Sequence variants of a nanobody directed at a DUF1508 domain-containing protein

A protein surface that mixes aliphatic side chains with charged ones poses two problems at once, because a binder must shield the nonpolar groups from water without stranding the charges beside them. The site considered here, on a DUF1508 domain-containing protein from Flavobacteriaceae, was of this kind, and the binder was a nanobody (VHH). All structures and binding effects below were predicted by computation, and none was measured.

Target sequence: MIKYFTDKSGNHAFKLESTNGNTLLESIPYTNKNDLEQVAATLNILVTKPLLFERKTNYKGEFLFMLKDDQGKVVGNSILYTSEAGMENGIKNLRNIVAPNTTSKP

Starting nanobody sequence: EVQLVESGGGVVQPGGSLRLSCAASGFTIRGYSLYWYRQAAGIERELIASIGSRGYTFYVDSVKGRFTISRDNSENTMYLQMNSLRAEDTGLYYCTADRLPGSGRYSGYETYWGQGTLVTVSS

Modelled complex:
């Protein structure tokens, strides 16, 4: 589920949560609510494009992914995972929550 | 009528090269993100490369360094240069074009698919 919120600086953002309420991805902050809404409206398309997910490891060896738009700009960041398999599962869960019926052929 | 038409597929030996073209008609590609998929027999369709409307490119690891996606907006055509071809590159190659929704319009999303061009890599 997508959850919208305003951060402490007054910026607009969203979280994508699993059915259990766990955060899968948090957006970058937006000063303009309309820009956030435009990005949110594209999510079901963006998550169907596996190439838009960038996989990363931090200095502690923890795994995360970033979702980018089709221009290469960061849309949001995942939580940290202790394993590559956990991170890959997180990507699958995100796609299933955001775009459950777009994994079929067109 | 909006169409994407792939061409350039064929039979080639391992290590060879092919250049695929994806020509658009009925719309201009300028505002679209463009994608190449491939589908081997018995396998789900795989997104292998993309190029954004401003030229940003993505590739899967299995084709990085061997395949190059490009676009020519003046010719209304996208290309996939495939070098160092391997047997596992055999499959049907599709191009697609996506236009994301405009301001406040969720239903404004457009996507178009081509019919595919066959690439066979065999000795």
């Amino acid at each position: 589920m997508i959850k919208y919120f305003t951060d402490k600086s007054g910026n607009h953002a969203f979280k994508l949560e699993s059915t259990n309420g766990n955060t899968l991805l948090e957006s970058i902050p937006y000063t303009n609510k309309n820009d956030l809404e435009q990005v949110a409206a594209t999510l079901n398309i963006l998550v169907t494009k596996p190439l838009l997910f960038e996989r990363k490891t931090n200095y502690k060896g923890e795994f995360l992914f970033m979702l980018k738009d089709d221009q290469g700009k960061v849309v949001g960041n995942s939580i940290l995972y202790t394993s590559e398999a956990g991170m890959e599962n997180g990507i699958k869960n995100l796609r299933n929550i955001v775009a459950p019926n777009t994994t079929s052929k067109p | 009528e909006v169409q994407l038409v792939e061409s350039g597929g064929g039979v080639v030996q391992p290590g060879g090269s092919l250049r695929l073209s994806c020509a658009a008609s009925g719309f201009t590609i300028r505002g679209y993100s463009l994608y190449w998929y491939r589908q081997a027999a018995g396998i789900e369709r795989e997104l292998i490369a993309s190029i954004g409307s401003r030229g940003y490119t993505f590739y899967v690891d299995s084709v990085k360094g061997r395949f190059t996606i490009s676009r020519d907006n003046s010719e209304n055509t996208m290309y996939l240069q495939m070098n160092s071809l391997r047997a596992e590159d055999t499959g049907l190659y599709y191009c697609t074009a996506d236009r994301l929704p405009g301001s406040g319009r969720y239903s404004g999303y457009e996507t178009y698919w081509g019919q595919g061009t066959l690439v066979t890599v065999s000795s």

Residues were numbered sequentially along each chain, without an antibody numbering scheme. In the starting model, target K49 formed a salt bridge with binder D98 and a hydrogen bond with binder Y37, and lay against binder Y35 and L47. Binder L47, F58 and V60 gathered around target L51. Binder S33 in CDR1 and S53, R54 and Y56 in CDR2 met the target loop from D70 to G72. CDR3 rested on the target's helical residues Q38, T42 and I45, and binder W113 touched target P106. Each candidate was made from, and compared with, the best design up to that point, termed the baseline.

Once Y59R was made, the binder was predicted to grip the target more loosely than the baseline did. The CDR2 tyrosine had only grazed target L51, and the arginine variant could not be placed reliably on the target. So marginal a contact explained little, although a positive charge may have been unwelcome near the leucine, or the ring may have supported CDR2 itself. The starting design remained the baseline.

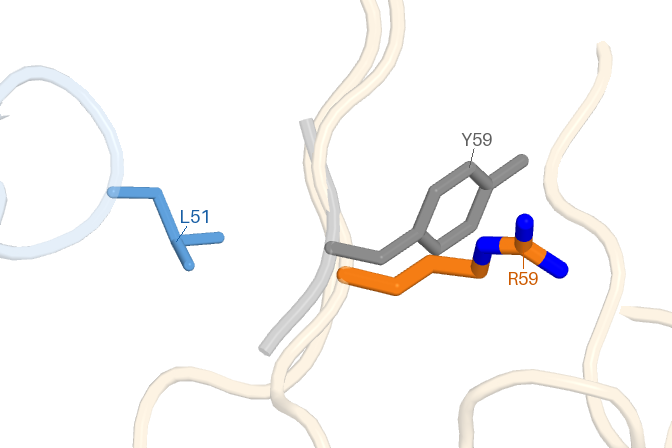
Binder mutation Y59R near target L51, with the old side chain in gray, the new one in orange and the target in blue. These views use one predicted model apiece and draw its polar contacts as dashes; the text follows the consensus of the predictions, so the two can differ.

With F58L and Y109N, predicted binding came out stronger than for the baseline. In CDR2, the phenylalanine had lain against target L51 and L52, whereas the smaller leucine met only L51. In CDR3, the asparagine kept the tyrosine's contact with target I45 and added a hydrogen bond to target N44. Elsewhere, the backbone of binder S53 gained a hydrogen bond to target D70, binder D98 reached target I45 and binder L100 reached target D70, while the backbone of binder R54 lost its bond to target Q71. A better aliphatic fit or the new polar contacts could have helped, but this comparison did not separate them. Both mutations were carried forward.

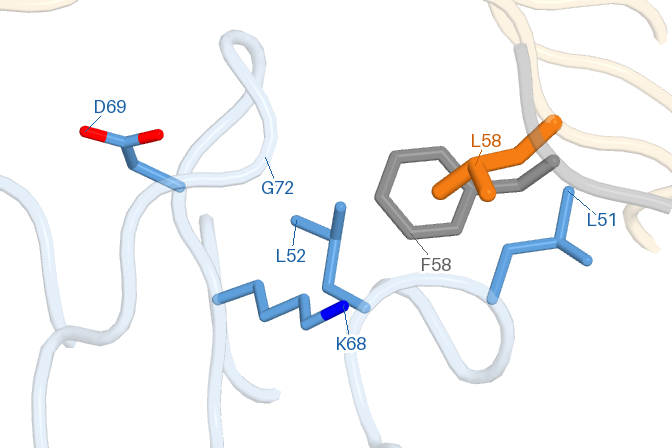
Binder mutation F58L with target L51, L52, K68, D69 and G72.

The G52P and R54G variant was expected to bind far less strongly. In the baseline's CDR2, G52 had brushed target D70 and R54 had rested against target Q71, but no dependable complex emerged for this candidate, and it was dropped. Proline restricts the backbone and glycine frees it, so either mutation could have disturbed the shape of CDR2.

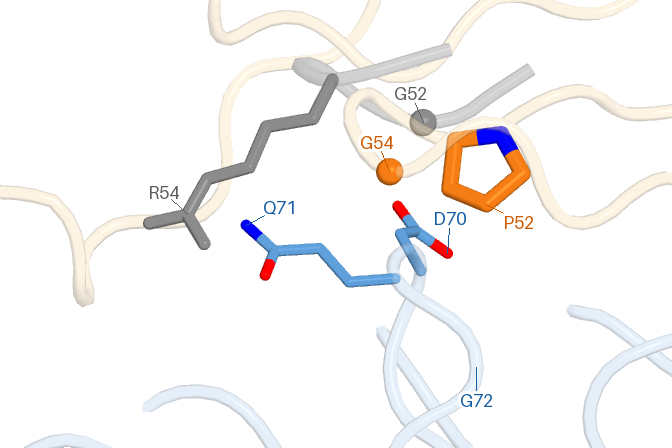
Binder mutations G52P and R54G beside target D70, Q71 and G72.

Once R105Q was made, the modelled grip on the target was about as tight as the baseline's. Neither side chain at this CDR3 position made a lasting contact with the target, which suggested that the positive charge contributed little. The baseline kept its arginine.

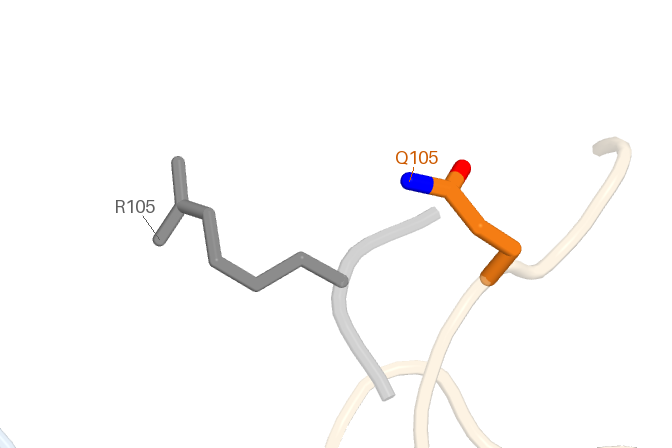
Binder mutation R105Q, with the old binder laid onto the new pose and no target residue close enough to be drawn.

With L58A, Y59W and P101T, computed binding came out far weaker than for the baseline. Binder L58 had covered target L51, binder Y59 had skimmed the same leucine, and binder P101 in CDR3 had sat against target Q38 and T42. The candidate had no well-defined position on the target and was set aside. Lost nonpolar surface, a bulkier ring and a more flexible CDR3 were all plausible causes.

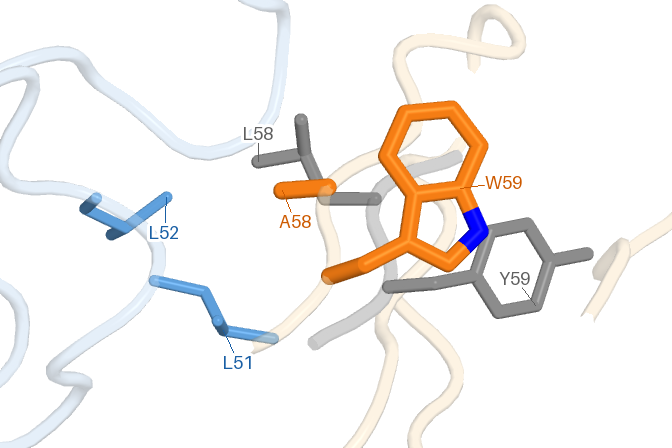
Binder mutations L58A and Y59W near target L51 and L52.

The S33D, S53R and R54S variant was predicted to bind much less strongly. Binder S33 had hydrogen-bonded to target D70, binder S53 had bonded to target D70 and Q71, and binder R54 had leaned on target Q71. No trustworthy arrangement was obtained afterwards. An aspartate facing target D70 would be expected to repel it, and an arginine might not fit where a serine had, but neither effect was isolated. None of the mutations was kept.

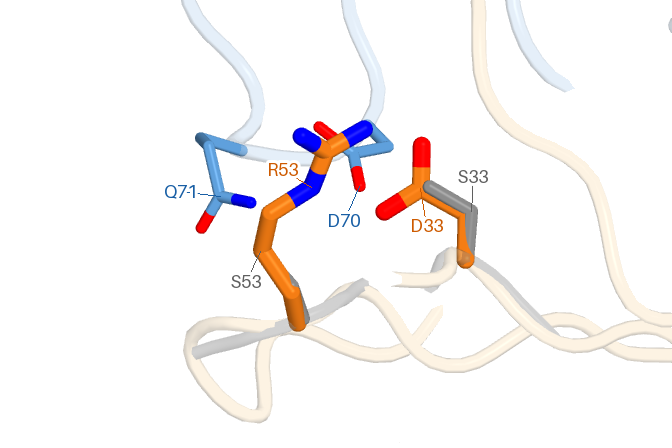
Binder mutations S53R and S33D beside target D70 and Q71, with the variant laid onto the earlier design's pose.

Once S50L was made, the binder was predicted to hold the target more tightly than the baseline did. The CDR2 serine had scarcely reached target L51, whereas the leucine nestled against both target L51 and L52. The longer, nonpolar side chain probably filled space over these helical leucines and shielded them from water. S50L entered the baseline.

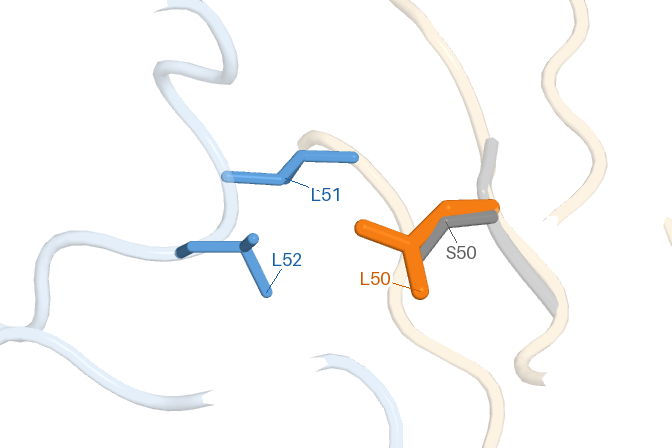
Binder mutation S50L with target L51 and L52.

With L50S and T111E, modelled binding came out far weaker than for the baseline. Restoring the serine gave up the packing against target L51 and L52, leaving only a faint touch on L51. Binder position 111 in CDR3 had no persistent target contact as threonine or glutamate, and binder N109 lost its hydrogen bond to target N44. Removal of the leucine probably contributed, given its effect alone, but may not have explained the whole drop. The baseline was unchanged.

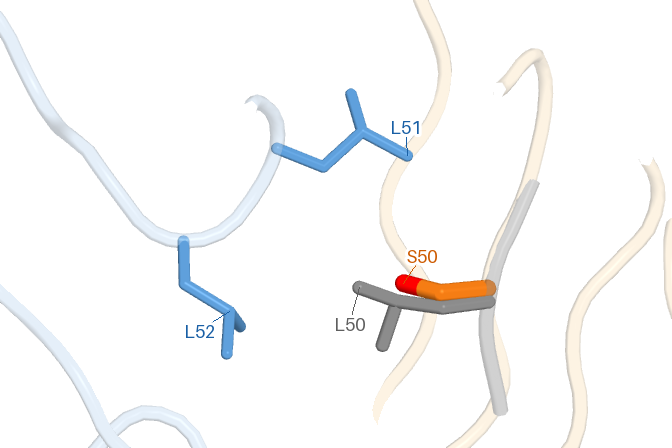
Binder mutation L50S with target L51 and L52.

The G52K and R105G variant was expected to bind far less strongly. Binder G52 had lain just within reach of target D70, binder R105 had lacked a regular partner on the target, and the candidate could not be positioned with confidence. Although lysine might seem to suit a nearby aspartate, both candidates that replaced this glycine fared badly, which hinted at a need for its small size or backbone freedom. Each carried a second mutation, however, and the new glycine here could have loosened CDR3. Neither change was adopted.

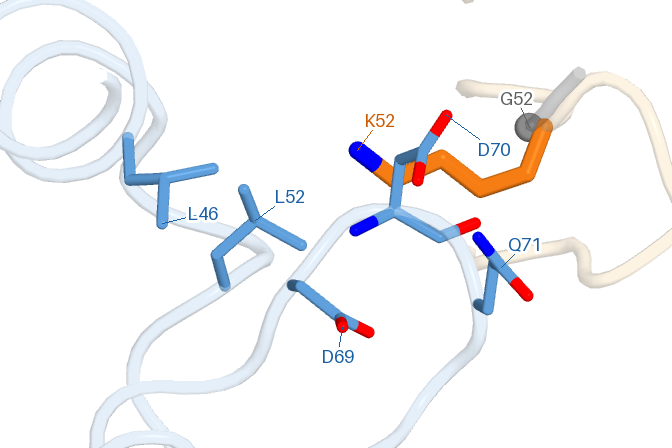
Binder mutation G52K among target L46, L52, D69, D70 and Q71, with the variant laid onto the earlier design's pose.

Once S33R, P101R and N109S were made, the computed grip was far looser than the baseline's. Binder S33 had hydrogen-bonded to target D70, binder P101 had packed against target Q38 and T42, and binder N109 had bonded to target N44. The candidate gave no credible bound structure and was discarded. Two long arginines may have crowded places that suited compact residues, outweighing any attraction to target D70.

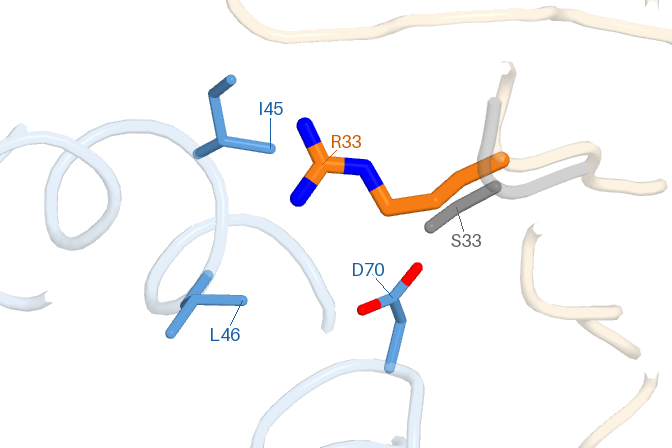
Binder mutation S33R near target I45, L46 and D70.

With N109Y, predicted binding came out about equal to that of the baseline. The mutation exchanged a hydrogen bond to target N44 for packing against target I45. Also lost were the bond from binder Y37 to target K49, the backbone bond from binder S53 to target D70, and the packing of binder R54 on target Q71. The position seemed to accept either side chain, which pointed to F58L as the likelier source of the earlier paired gain, although the background now included S50L. The asparagine stayed in the baseline.

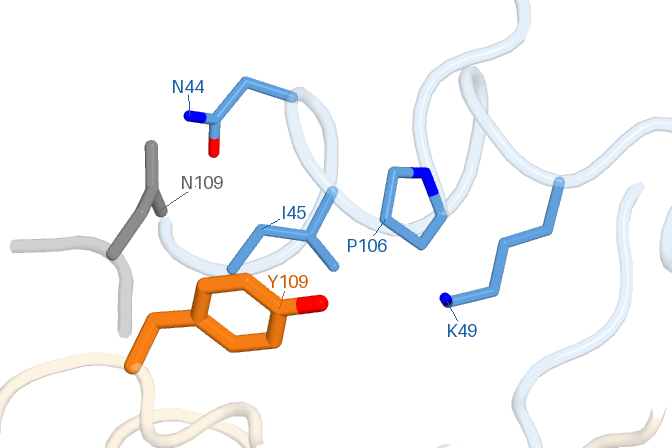
Binder mutation N109Y with target N44, I45, K49 and P106.

The R54N, Y56F and R105V variant was modelled as binding less strongly. Binder N54 kept contact with target Q71 and added hydrogen bonds to its side chain and backbone. Binder F56 still lay across target D70, Q71 and G72, but lacked the hydroxyl through which the tyrosine had bonded to target K68 in the baseline. Binder position 105 remained unengaged, and binder S53 lost its backbone bond to target D70. The new bonds apparently did not repay the losses, perhaps because exposed amides are already well satisfied by water. The candidate was not retained.

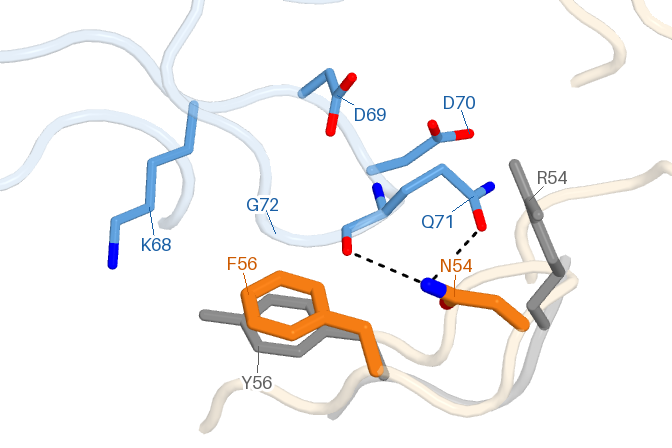
Binder mutations Y56F and R54N along target K68, D69, D70, Q71 and G72.

Once Y32F and T111E were made, the binder was expected to grip about as tightly as the baseline did. Neither binder position, 32 in CDR1 or 111 in CDR3, engaged the target consistently before or after. The apparent tolerance of glutamate strengthened the inference that L50S had driven the earlier loss when paired with T111E. The baseline stood.

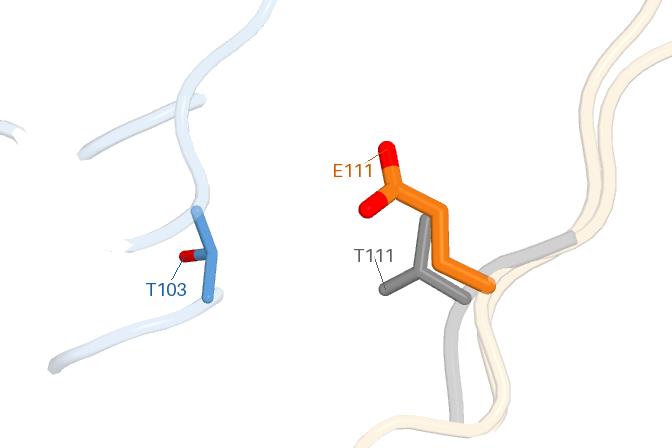
Binder mutation T111E near target T103.

With Y59F, G104N and N109Y, computed binding came out stronger than for the baseline. Binder F59 grazed target L51 as the tyrosine had, and binder N104 in CDR3 gave up the glycine's slight contact with target Q38. Binder Y109 again lay against target I45 in place of the bond to target N44. Binder Y37 lost its bond to target K49, binder L50 its packing on target L52, and binder S53 its backbone bond to target D70. These contacts did not explain the gain. Because N109Y alone had been neutral, the benefit presumably involved Y59F, G104N or the combination. All three were carried forward.

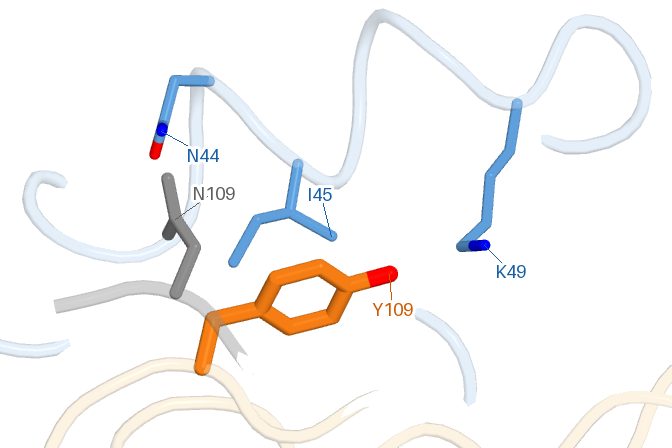
Binder mutation N109Y with target N44, I45 and K49.

The Y56L variant was predicted to bind less strongly. The leucine preserved the packing of CDR2 against target Q71 and G72 but could not hydrogen-bond to target K68, and the return of the bond between binder Y37 and target K49 did not compensate. This single mutation suggested that the tyrosine's hydroxyl, its flat ring or both suited this polar edge of the site. The tyrosine was kept.

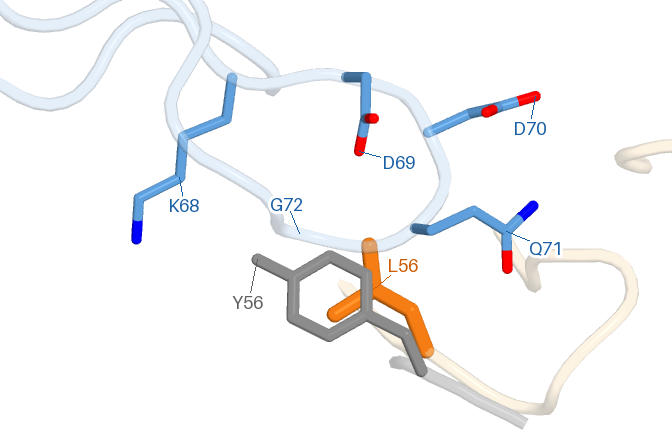
Binder mutation Y56L beside target K68, D69, D70, Q71 and G72.

Once Y35A, Y56N and F59L were made, the modelled grip was much looser than the baseline's. The alanine in CDR1 no longer reached target K49. Binder N56 touched target Q71 but lost target K68 and G72, while binder L59 remained at the fringe of target L51. Hydrogen bonds from binder S33 to target D70 and from binder S53 to target Q71 disappeared, as did the contact of binder L100 with target T42. In exchange, binder Y37 and L50 engaged target K49, and the binder S53 backbone bonded to target D70. Removing two interface tyrosines at once was a likely cause of the decline, and the candidate was rejected.

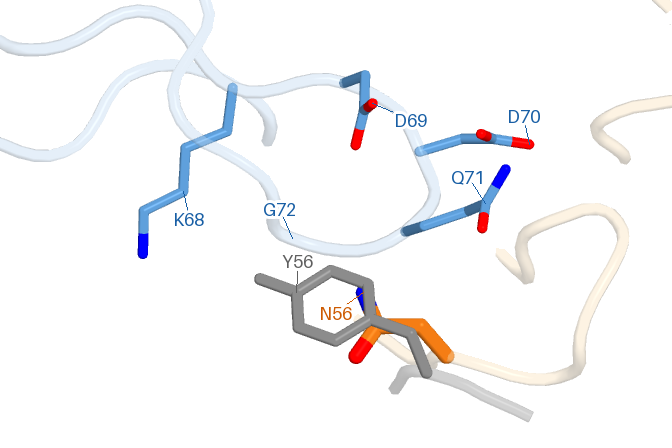
Binder mutation Y56N beside target K68, D69, D70, Q71 and G72.

With Y35A alone, predicted binding came out weaker than for the baseline. The ring's packing against target K49 vanished, along with the bond from binder S33 to target D70 and the contact of binder L100 with target T42. Binder Y37, L50 and S53 made the same new contacts as in the preceding candidate. The tyrosine probably both covered the lysine's aliphatic chain and held neighboring contacts in register. The smaller loss here implied that Y56N, F59L or both had added to the previous one. The mutation was not kept.

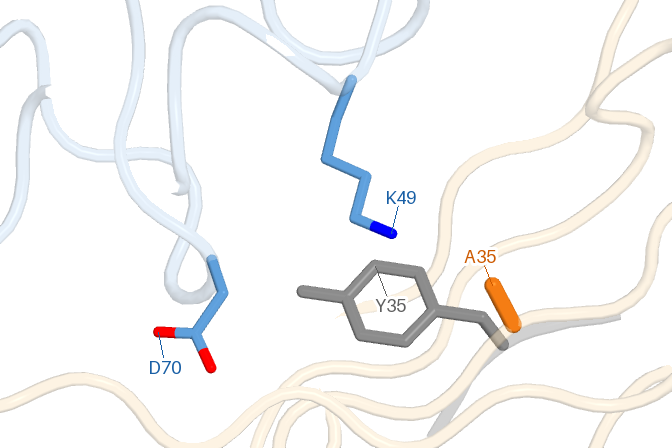
Binder mutation Y35A with target K49 and D70.

The best design overall was therefore the baseline established by Y59F, G104N and N109Y. It differed from the start by S50L, F58L, Y59F and G104N, position 109 having returned to tyrosine. It was predicted to bind far more strongly than the starting nanobody, and its interface was modelled with moderate confidence.

Final nanobody sequence: EVQLVESGGGVVQPGGSLRLSCAASGFTIRGYSLYWYRQAAGIERELIALIGSRGYTLFVDSVKGRFTISRDNSENTMYLQMNSLRAEDTGLYYCTADRLPGSNRYSGYETYWGQGTLVTVSS

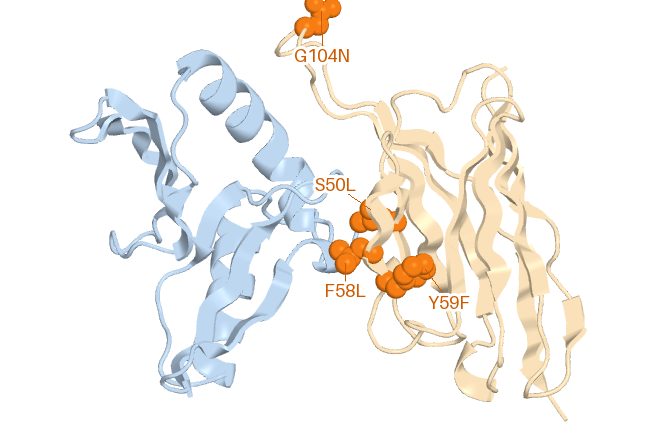
The whole final complex, with the target in pale blue, the binder in pale orange and the side chains that differ from the start as orange spheres.

Taken together, the predictions favored an aliphatic cluster around target L51, built from leucines at binder positions 50 and 58 alongside framework L47 and V60. At target K49 they favored the ring of binder Y35, next to a salt bridge from binder D98 that was never tested by mutation. Along the target's K68 to G72 segment, the preferred designs kept tyrosine at binder position 56 and, on evidence from combined mutations only, small hydrogen-bonding serines at 33 and 53, glycine at 52 and arginine at 54. Binder L100 and Y109 covered the target helix at T42 and I45, although asparagine had served about as well at 109. The predictions disfavored shortening the side chain at binder position 35 or 50, replacing the tyrosine at 56 and placing arginine at 59. Less directly, they argued against replacing binder P101 or crowding target D70 with large or charged side chains, even when the charge was complementary.